# Minibinder mutations against a DUF4194 domain-containing protein from Campylobacterales

The binder covers a mostly helical surface of this DUF4194 domain-containing protein, where aromatic and aliphatic side chains are bordered by loops carrying charged residues. The binder has 66 residues, forming two helices joined by a long loop.

Target sequence: MNYDAKVATILLMKGIFYKNDNENAWLEMVEQSRGVMSDYFGVIGLTLEIDEVQGYAYLKNMEQEDDDAKPLPKLINSRELSYKVSLLCVLLRKRVVDFEMQSDSSRAIVSKEEIVQNLLLFFEEKFNEVKMQKEIEATIKKVEELGFLKKLKSSEQNYEIRSAIKAFVDAQWLGDFEEKLEAYKEHGWS

Starting binder sequence: MMTERELIRRLGYLAAMAVAHQLGWTPSEDEDFSPDITEDELEEIFEEMDEVWEELEEIIEEKAAQ

Folding the sequences together gives this model.
Amino acid sequence: MNYDAKVATILLMKGIFYKNDNENAWLEMVEQSRGVMSDYFGVIGLTLEIDEVQGYAYLKNMEQEDDDAKPLPKLINSRELSYKVSLLCVLLRKRVVDFEMQSDSSRAIVSKEEIVQNLLLFFEEKFNEVKMQKEIEATIKKVEELGFLKKLKSSEQNYEIRSAIKAFVDAQWLGDFEEKLEAYKEHGWS
Amino acid sequence: MMTERELIRRLGYLAAMAVAHQLGWTPSEDEDFSPDITEDELEEIFEEMDEVWEELEEIIEEKAAQ
């Protein structure tokens, strides 16, 4: 493995690897080193998934094809996933669908204020506002750690919704979800 | 009969359950959220989401027509 292939390998061990985060390592992985990298990860029980169109790659635990002998210890363990984190992933995935239908932009952008407003639709009105703000901020940070949000350098209040969320969250059943939520917000149902 | 607010909260809960299942992760600190479900239960979740969505849509459309 050359330097760029080693970089790509290390970045994949850390989480979701996006082309735009290191284009040289990405190109090396896709054009020259895919086979060697896939063989390496296969030795330790991991499948390398690459989406060249959307520009992301990630590792997942290998599927067992049958009930032969001994399962390998898993490097990727189950993660804790709170209700708020799961819900935010839903809302972000839906936002990507609606954004792609309305725009040719290469990046789906959302503000912290939009995230807060959308999450508050799902919680009771009697929430302690200070506690809720803290929990939403922690929720955003967790989704950043998952690799689905990236804070923009140009604004501390704006985030890019990263494309790999489409591989992890199926939006087929989300249909007109965001449009209906916006209608609900505008008319008020209390 | 559920209010539109209750329908919204139910829809959010069901969607969060589906996503947590798809991600293959389990909660450790959220006692009110338990996404360790079977594939049959996931199908029931999608069926309920469709029902909740249709009911919410009808309520929203009735109010928009007023």
């Amino acid at each position: 493995m050359n330097y760029d292939a080693k970089v790509a390998t290390i970045l994949l061990m850390k989480g979701i690897f996006y082309k735009n985060d290191n284009e040289n390592a990405w190109l090396e992985m896709v054009e020259q080193s895919r086979g060697v990298m896939s063989d390496y990860f296969g030795v330790i029980g991991l499948t390398l998934e690459i989406d060249e169109v959307q520009g992301y790659a990630y590792l997942k635990n290998m599927e067992q094809e049958d009930d032969d002998a001994k399962p390998l210890p898993k490097l990727i363990n189950s993660r804790e996933l709170s209700y708020k984190v799961s819900l935010l992933c839903v809302l972000l995935r839906k936002r990507v669908v609606d954004f792609e239908m309305q725009s040719d932009s290469s990046r789906a952008i959302v503000s912290k204020e939009e995230i807060v407003q959308n999450l508050l639709l799902f919680f009771e009105e009697k929430f302690n506002e200070v506690k809720m703000q803290k929990e939403i901020e922690a929720t955003i940070k967790k989704v950043e750690e998952l690799g689905f949000l990236k804070k923009l350098k140009s604004s501390e209040q704006n985030y890019e919704i990263r494309s790999a969320i489409k591989a992890f969250v199926d939006a087929q059943w989300l249909g007109d979800f965001e449009e209906k939520l916006e209608a609900y917000k505008e008319h008020g149902w209390s | 009969m559920m209010t539109e607010r209750e329908l919204i909260r139910r829809l959010g809960y069901l969607a969060a359950m589906a996503v947590a299942h798809q991600l293959g992760w389990t909660p450790s600190e959220d006692e009110d959220f338990s996404p360790d479900i079977t594939e049959d239960e996931l199908e029931e979740i999608f069926e309920e989401m469709d029902e909740v969505w249709e009911e919410l849509e009808e309520i929203i459309e009735e109010k928009a027509a007023q």

All structures here are computer models, and every effect on binding is predicted from them rather than measured. Each trial mutates the template, meaning the best design so far. Mutated positions always belong to the binder.

## Trial 1: R to K at position 5, P to V at 27, F to Y at 46

These mutations are predicted to be advantageous, and all three enter the template. In the binder's loop, V27 packs against target E80 and forms a backbone hydrogen bond with target L81. Valine has the amide hydrogen that proline lacks, which may explain the gain. In the first helix, K5 gives up arginine's salt bridge to target E125, while in the second, Y46 keeps phenylalanine's contact with target W173.

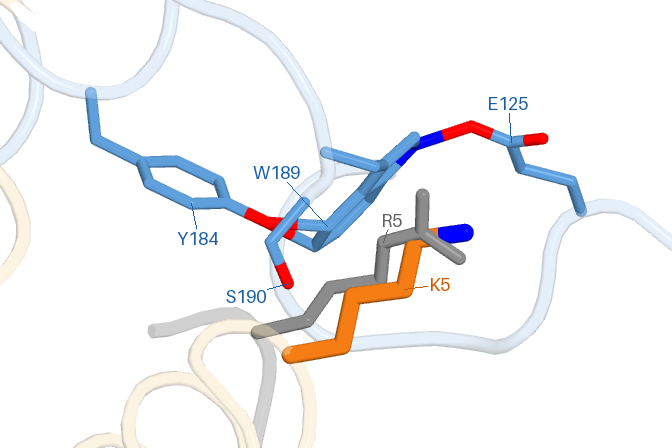
R to K at position 5 near target E125, Y184 and W189, with the old side chain gray, the new one orange and target residues blue. Here and below, any dashes link polar atoms that lie close in one sampled model; the discussion ignores those that don't recur across predictions.

## Trial 2: Y to D at position 13, L to I at 23

The predicted effect is strongly negative, and the model cannot place the variant with confidence. In the template's first helix, Y13 makes a backbone hydrogen bond to target Y83, and L23 rests on target F148 and F168. A new charge or an isoleucine branching close to the backbone could each disturb that fit.

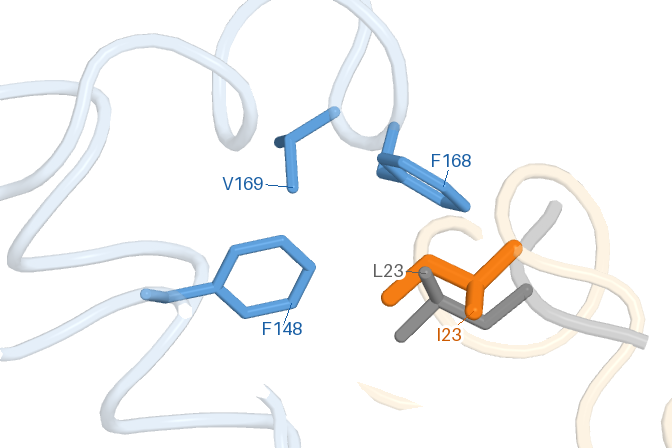
L to I at position 23, beside target F148, F168 and V169.

## Trial 3: A to H at position 16, V to Y at 27

This variant is much less likely to bind, by the model, and has no reliable pose. Binder A16 sits against target Y83, S86 and L87, probably with too little room for a ring. Tyrosine may also unsettle the loop where V27 meets target E80 and L81.

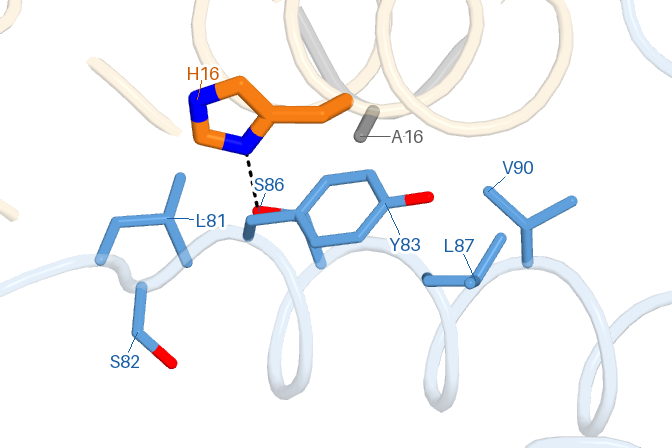
A to H at position 16, among target Y83, S86 and L87.

## Trial 4: W to E at position 25, W to T at 53

Both mutations together are predicted to be tolerated, and the template stays. Binder W25 lies on target L81, V85 and L146, whereas E25 keeps L81 and hydrogen-bonds to the target's R79 backbone. In the second helix, T53 trades target F177 for D176 and retains K180. Neither tryptophan seems indispensable.

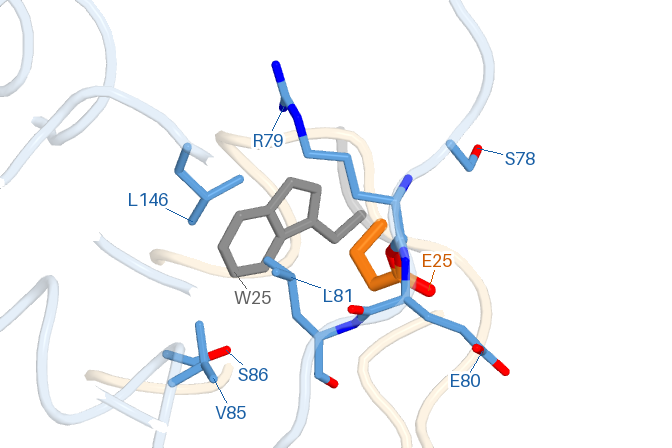
W to E at position 25, near target R79, L81, V85 and L146.

## Trial 5: V to A at position 19, L to M at 23

A predicted gain makes this pair part of the template. Alanine only grazes the target where V19 packed against V90, V169 and W173. One turn along the binder's helix, M23 keeps target F168 and exchanges F148 for C89 and V169. The smaller residue may make room for flexible methionine to settle into this hydrophobic patch.

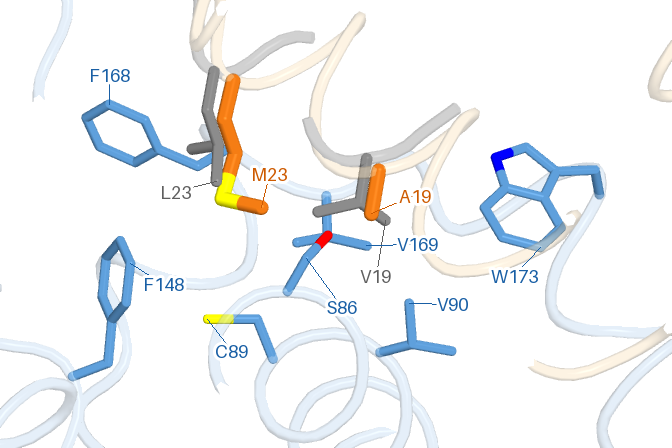
V to A at position 19 and L to M at 23, with target C89, V90, F168, V169 and W173.

## Trial 6: V to I at position 27, E to Q at 57

The pair is computed to be unfavorable and is dropped. Binder I27 still touches target E80 but loses the backbone hydrogen bond to L81. Neutral Q57, in the second helix, cannot keep glutamate's salt bridge with target K180. Either loss could account for the result.

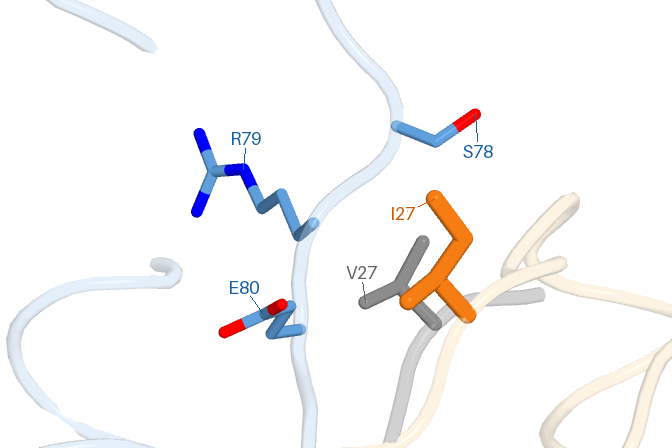
V to I at position 27, beside target S78, R79 and E80.

## Trial 7: L to Y at position 11, T to K at 26

The outcome is a predicted loss, so the template stands. Binder Y11 touches target F177, as leucine did. In the loop, K26 rests against target S78 without threonine's hydrogen bond, and neighboring V27 loses its backbone bond to target L81. This suggests a less securely held loop.

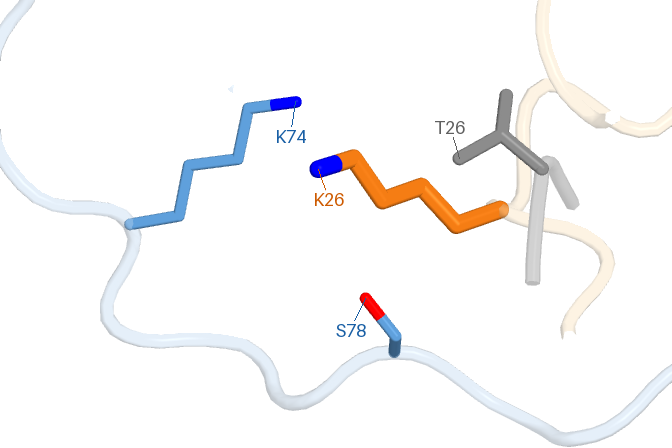
T to K at position 26, near target K74 and S78.

## Trial 8: A to I at position 15, K to R at 63

These mutations are predicted to be damaging and are not kept. Binder A15 fits against target V90, W173 and F177. Isoleucine loses W173, and binder L11 comes away from F177, perhaps because the added bulk displaces the helix. Near the binder's C terminus, R63 gains a hydrogen bond to the target's G188 backbone, apparently without making up the difference.

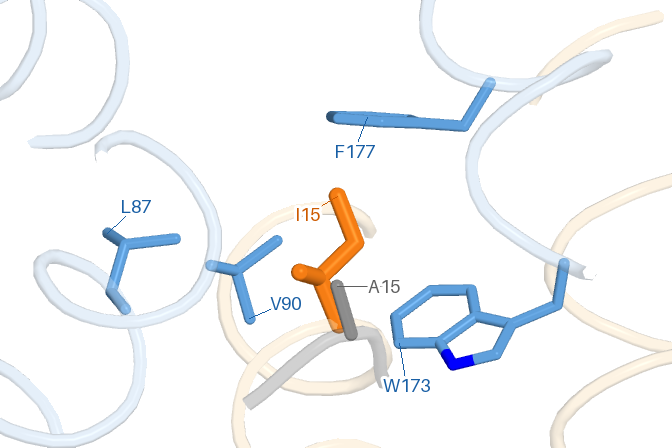
A to I at position 15, among target L87, V90, W173 and F177.

## Trial 9: A to I at position 15, A to G at 16, I to M at 60

The predicted effect is neutral, leaving the template unchanged. Binder I15 now meets target L87 and V90 instead of the aromatic rings. G16 replaces alanine's packing with a backbone hydrogen bond to target S86, and M60 keeps target H187 but loses Y184. Glycine may offset the bulk next door, though no variant tests this separately.

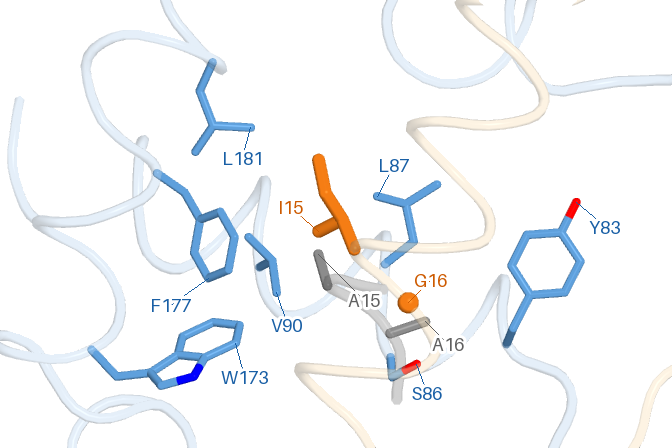
A to I at position 15 and A to G at 16, facing target S86, L87, V90 and W173.

## Trial 10: I to M at position 8, A to G at 16

By the model, this variant is more likely to bind, and it becomes the template. The pose shifts. Binder M8 retains isoleucine's contacts with target F122 and Y184 and also reaches L121, while G16 again hydrogen-bonds to target S86. A longer, flexible side chain and a closer backbone approach plausibly work together.

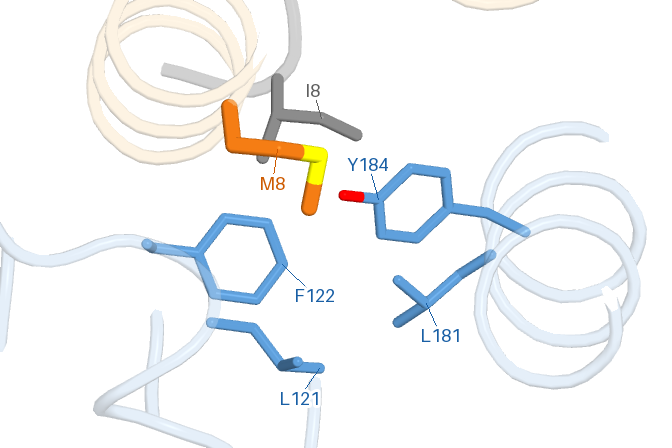
I to M at position 8, with target L121, F122, L181 and Y184.

## Trial 11: M to L at position 17, W to A at 25

The predicted effect is positive, and both mutations are carried forward. Binder M17 only brushed target Y83, and L17 makes no lasting contact. W25 has no stable partner in this template, whereas A25 packs against target L81. Binder M23 also reaches L81, and E29 gains hydrogen bonds to target S82 and the Y83 backbone. Removing an idle ring may let the loop lie closer.

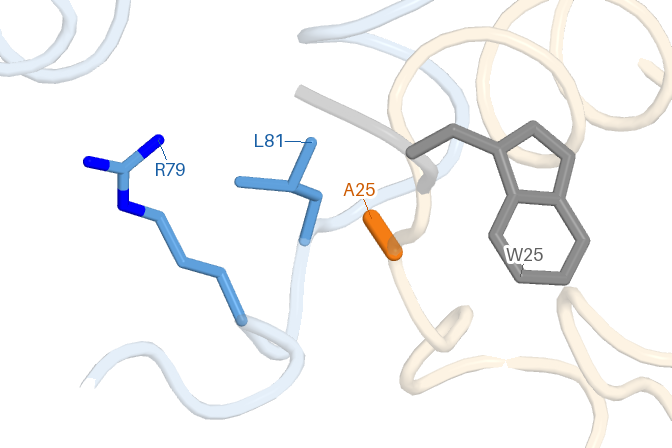
W to A at position 25 near target R79 and L81, with the old binder laid onto the new pose.

## Trial 12: M to F at position 8, M to R at 49

A large loss is predicted, with no trustworthy pose. Binder M8 nestles among target L121, F122 and Y184, where a rigid ring may not fit. In the second helix, arginine brings a charge to the spot where M49 covers target W173. Either could be responsible.

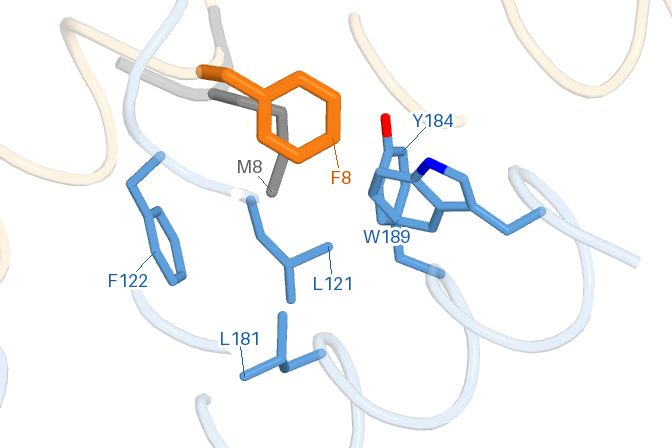
M to F at position 8 near target L121, F122 and Y184, with the variant laid onto the earlier design's pose.

## Trial 13: E to I at position 6, M to Q at 8

This pair is computed to be highly unfavorable. Position 6 has no steady target contact with either residue. Binder Q8 leaves target L121, F122 and Y184 for W189, while binder E4 loses Y184 and R9 loses its salt bridge to target E124. A polar amide probably suits methionine's hydrophobic site poorly.

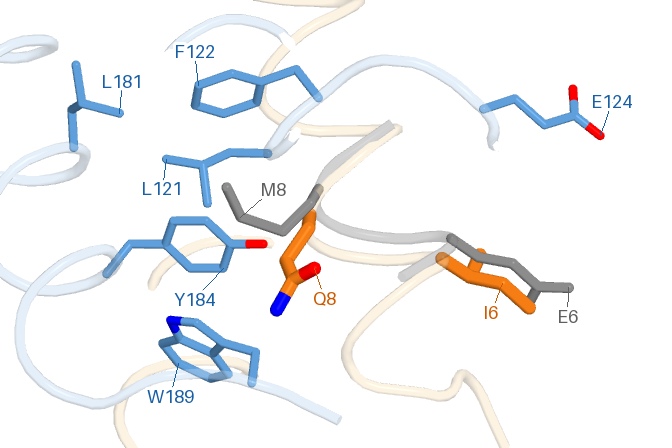
M to Q at position 8 and E to I at 6, with target L121, F122, E124, Y184 and W189.

## Trial 14: E to D at position 6, L to Y at 56

The variant is less likely to bind, by the model, and is set aside. Binder D6 stays clear of the target, as glutamate did. In the second helix, Y56 packs against target Y184, which leucine only skimmed. However, binder E4 loses Y184 and M8 loses target L121, so the new ring may crowd out more useful contacts.

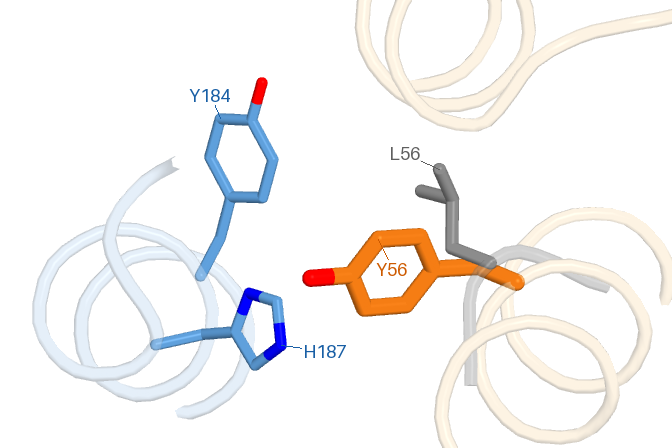
L to Y at position 56, beside target Y184 and H187.

## Trial 15: G to L at position 24, W to Y at 53

These mutations are predicted to be severely damaging, and the pose is uncertain. Binder G24 opens the loop with a backbone hydrogen bond to target S78, and W53 covers target F177, K180 and L181. Since threonine at 53 was tolerated in an earlier pairing, suspicion leans toward position 24, where the turn may need glycine's flexibility.

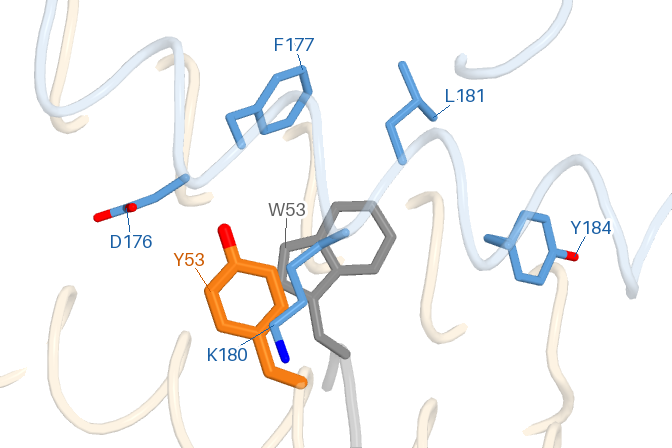
W to Y at position 53, near target F177, K180 and L181.

## Trial 16: A to V at position 20, P to A at 35

The model predicts little change, and the template is retained. Binder A20 just brushes target S86, and V20 adds only glancing contacts with target L81, S82 and Y83. In the loop, A35 loses proline's faint touch on target S78. Both positions appear marginal to the interface.

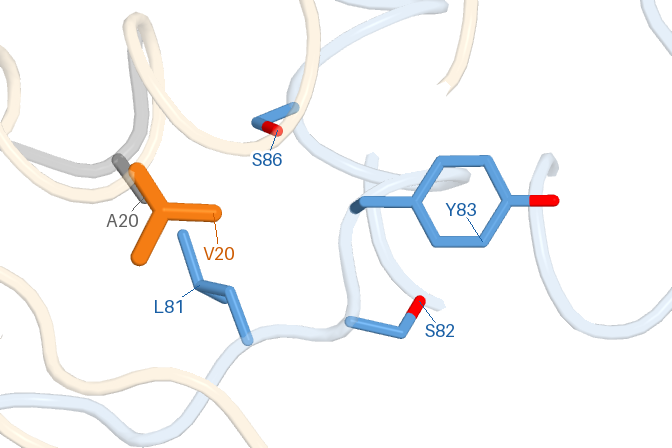
A to V at position 20, near target L81, S82, Y83 and S86.

## Trial 17: G to D at position 16, M to N at 23

The predicted effect is sharply negative, and no convincing pose emerges. Aspartate adds size and charge where binder G16 approaches target S86. Asparagine is shorter and more polar than M23, which packs against target L81, S86, C89 and V169. Both look poorly matched to their sites.

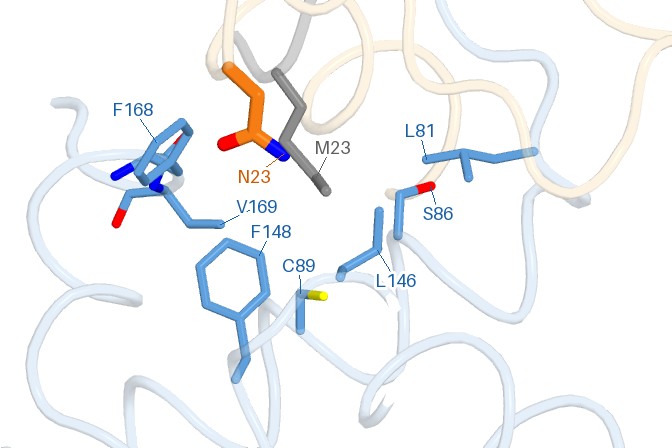
M to N at position 23 near target L81, C89 and V169, with the variant laid onto the earlier design's pose.

## Trial 18: E to I at position 4, E to V at 29

A predicted loss keeps this pair out of the template. Binder I4 still packs against target Y184 but cannot hydrogen-bond to it. V29 loses glutamate's packing and hydrogen bonds with target S82 and Y83. These sites seem to reward polar groups that aliphatic side chains cannot supply.

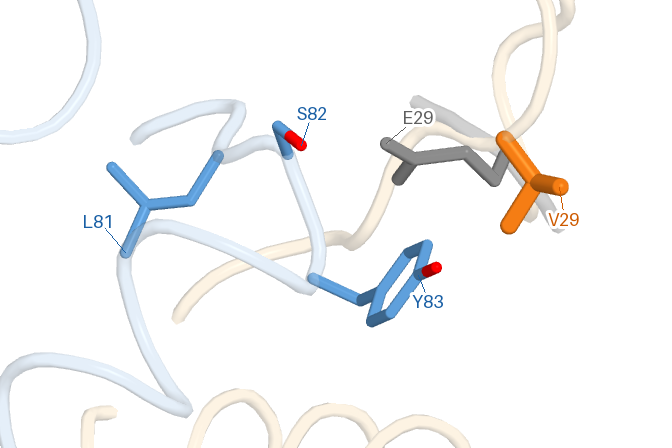
E to V at position 29, beside target L81, S82 and Y83.

## The resulting design

The best design is the template from trial 11, carrying K5, M8, G16, L17, A19, M23, A25, V27 and Y46. It is predicted to be far more favorable than the start, with a confidently modelled interface.

Final binder sequence: MMTEKELMRRLGYLAGLAAAHQMGATVSEDEDFSPDITEDELEEIYEEMDEVWEELEEIIEEKAAQ

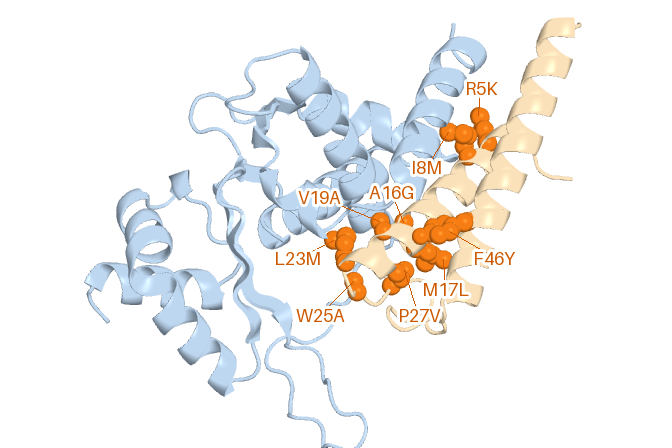
The whole final complex, with the target pale blue, the binder pale orange and side chains that differ from the start as orange spheres.

## What the target wants from a binder

Every trial combines mutations, so preferences at single positions are inferences. The predictions favor a first helix with flexible hydrophobic residues at positions 8 and 23: one among target L121, F122 and Y184, the other against target L81, C89 and V169. Between them, small residues at 15, 16 and 19 fit against target W173, F177 and S86.

In the binder's loop, the predictions favor G24, A25, T26 and V27, in a stretch whose backbone hydrogen-bonds to target S78, R79 and L81. Glutamates at binder positions 4 and 29 supply hydrogen bonds to target Y184 and to S82 and Y83. From the second helix, Y46 and M49 cover target W173, while W53, which seems more replaceable, covers target F177.

The predictions argue against aromatic or polar residues at 8, bulk or charge at 16, isoleucine or asparagine at 23, and replacing glycine at 24 with leucine. An extra contact is also a poor bargain when it displaces established packing or hydrogen bonds.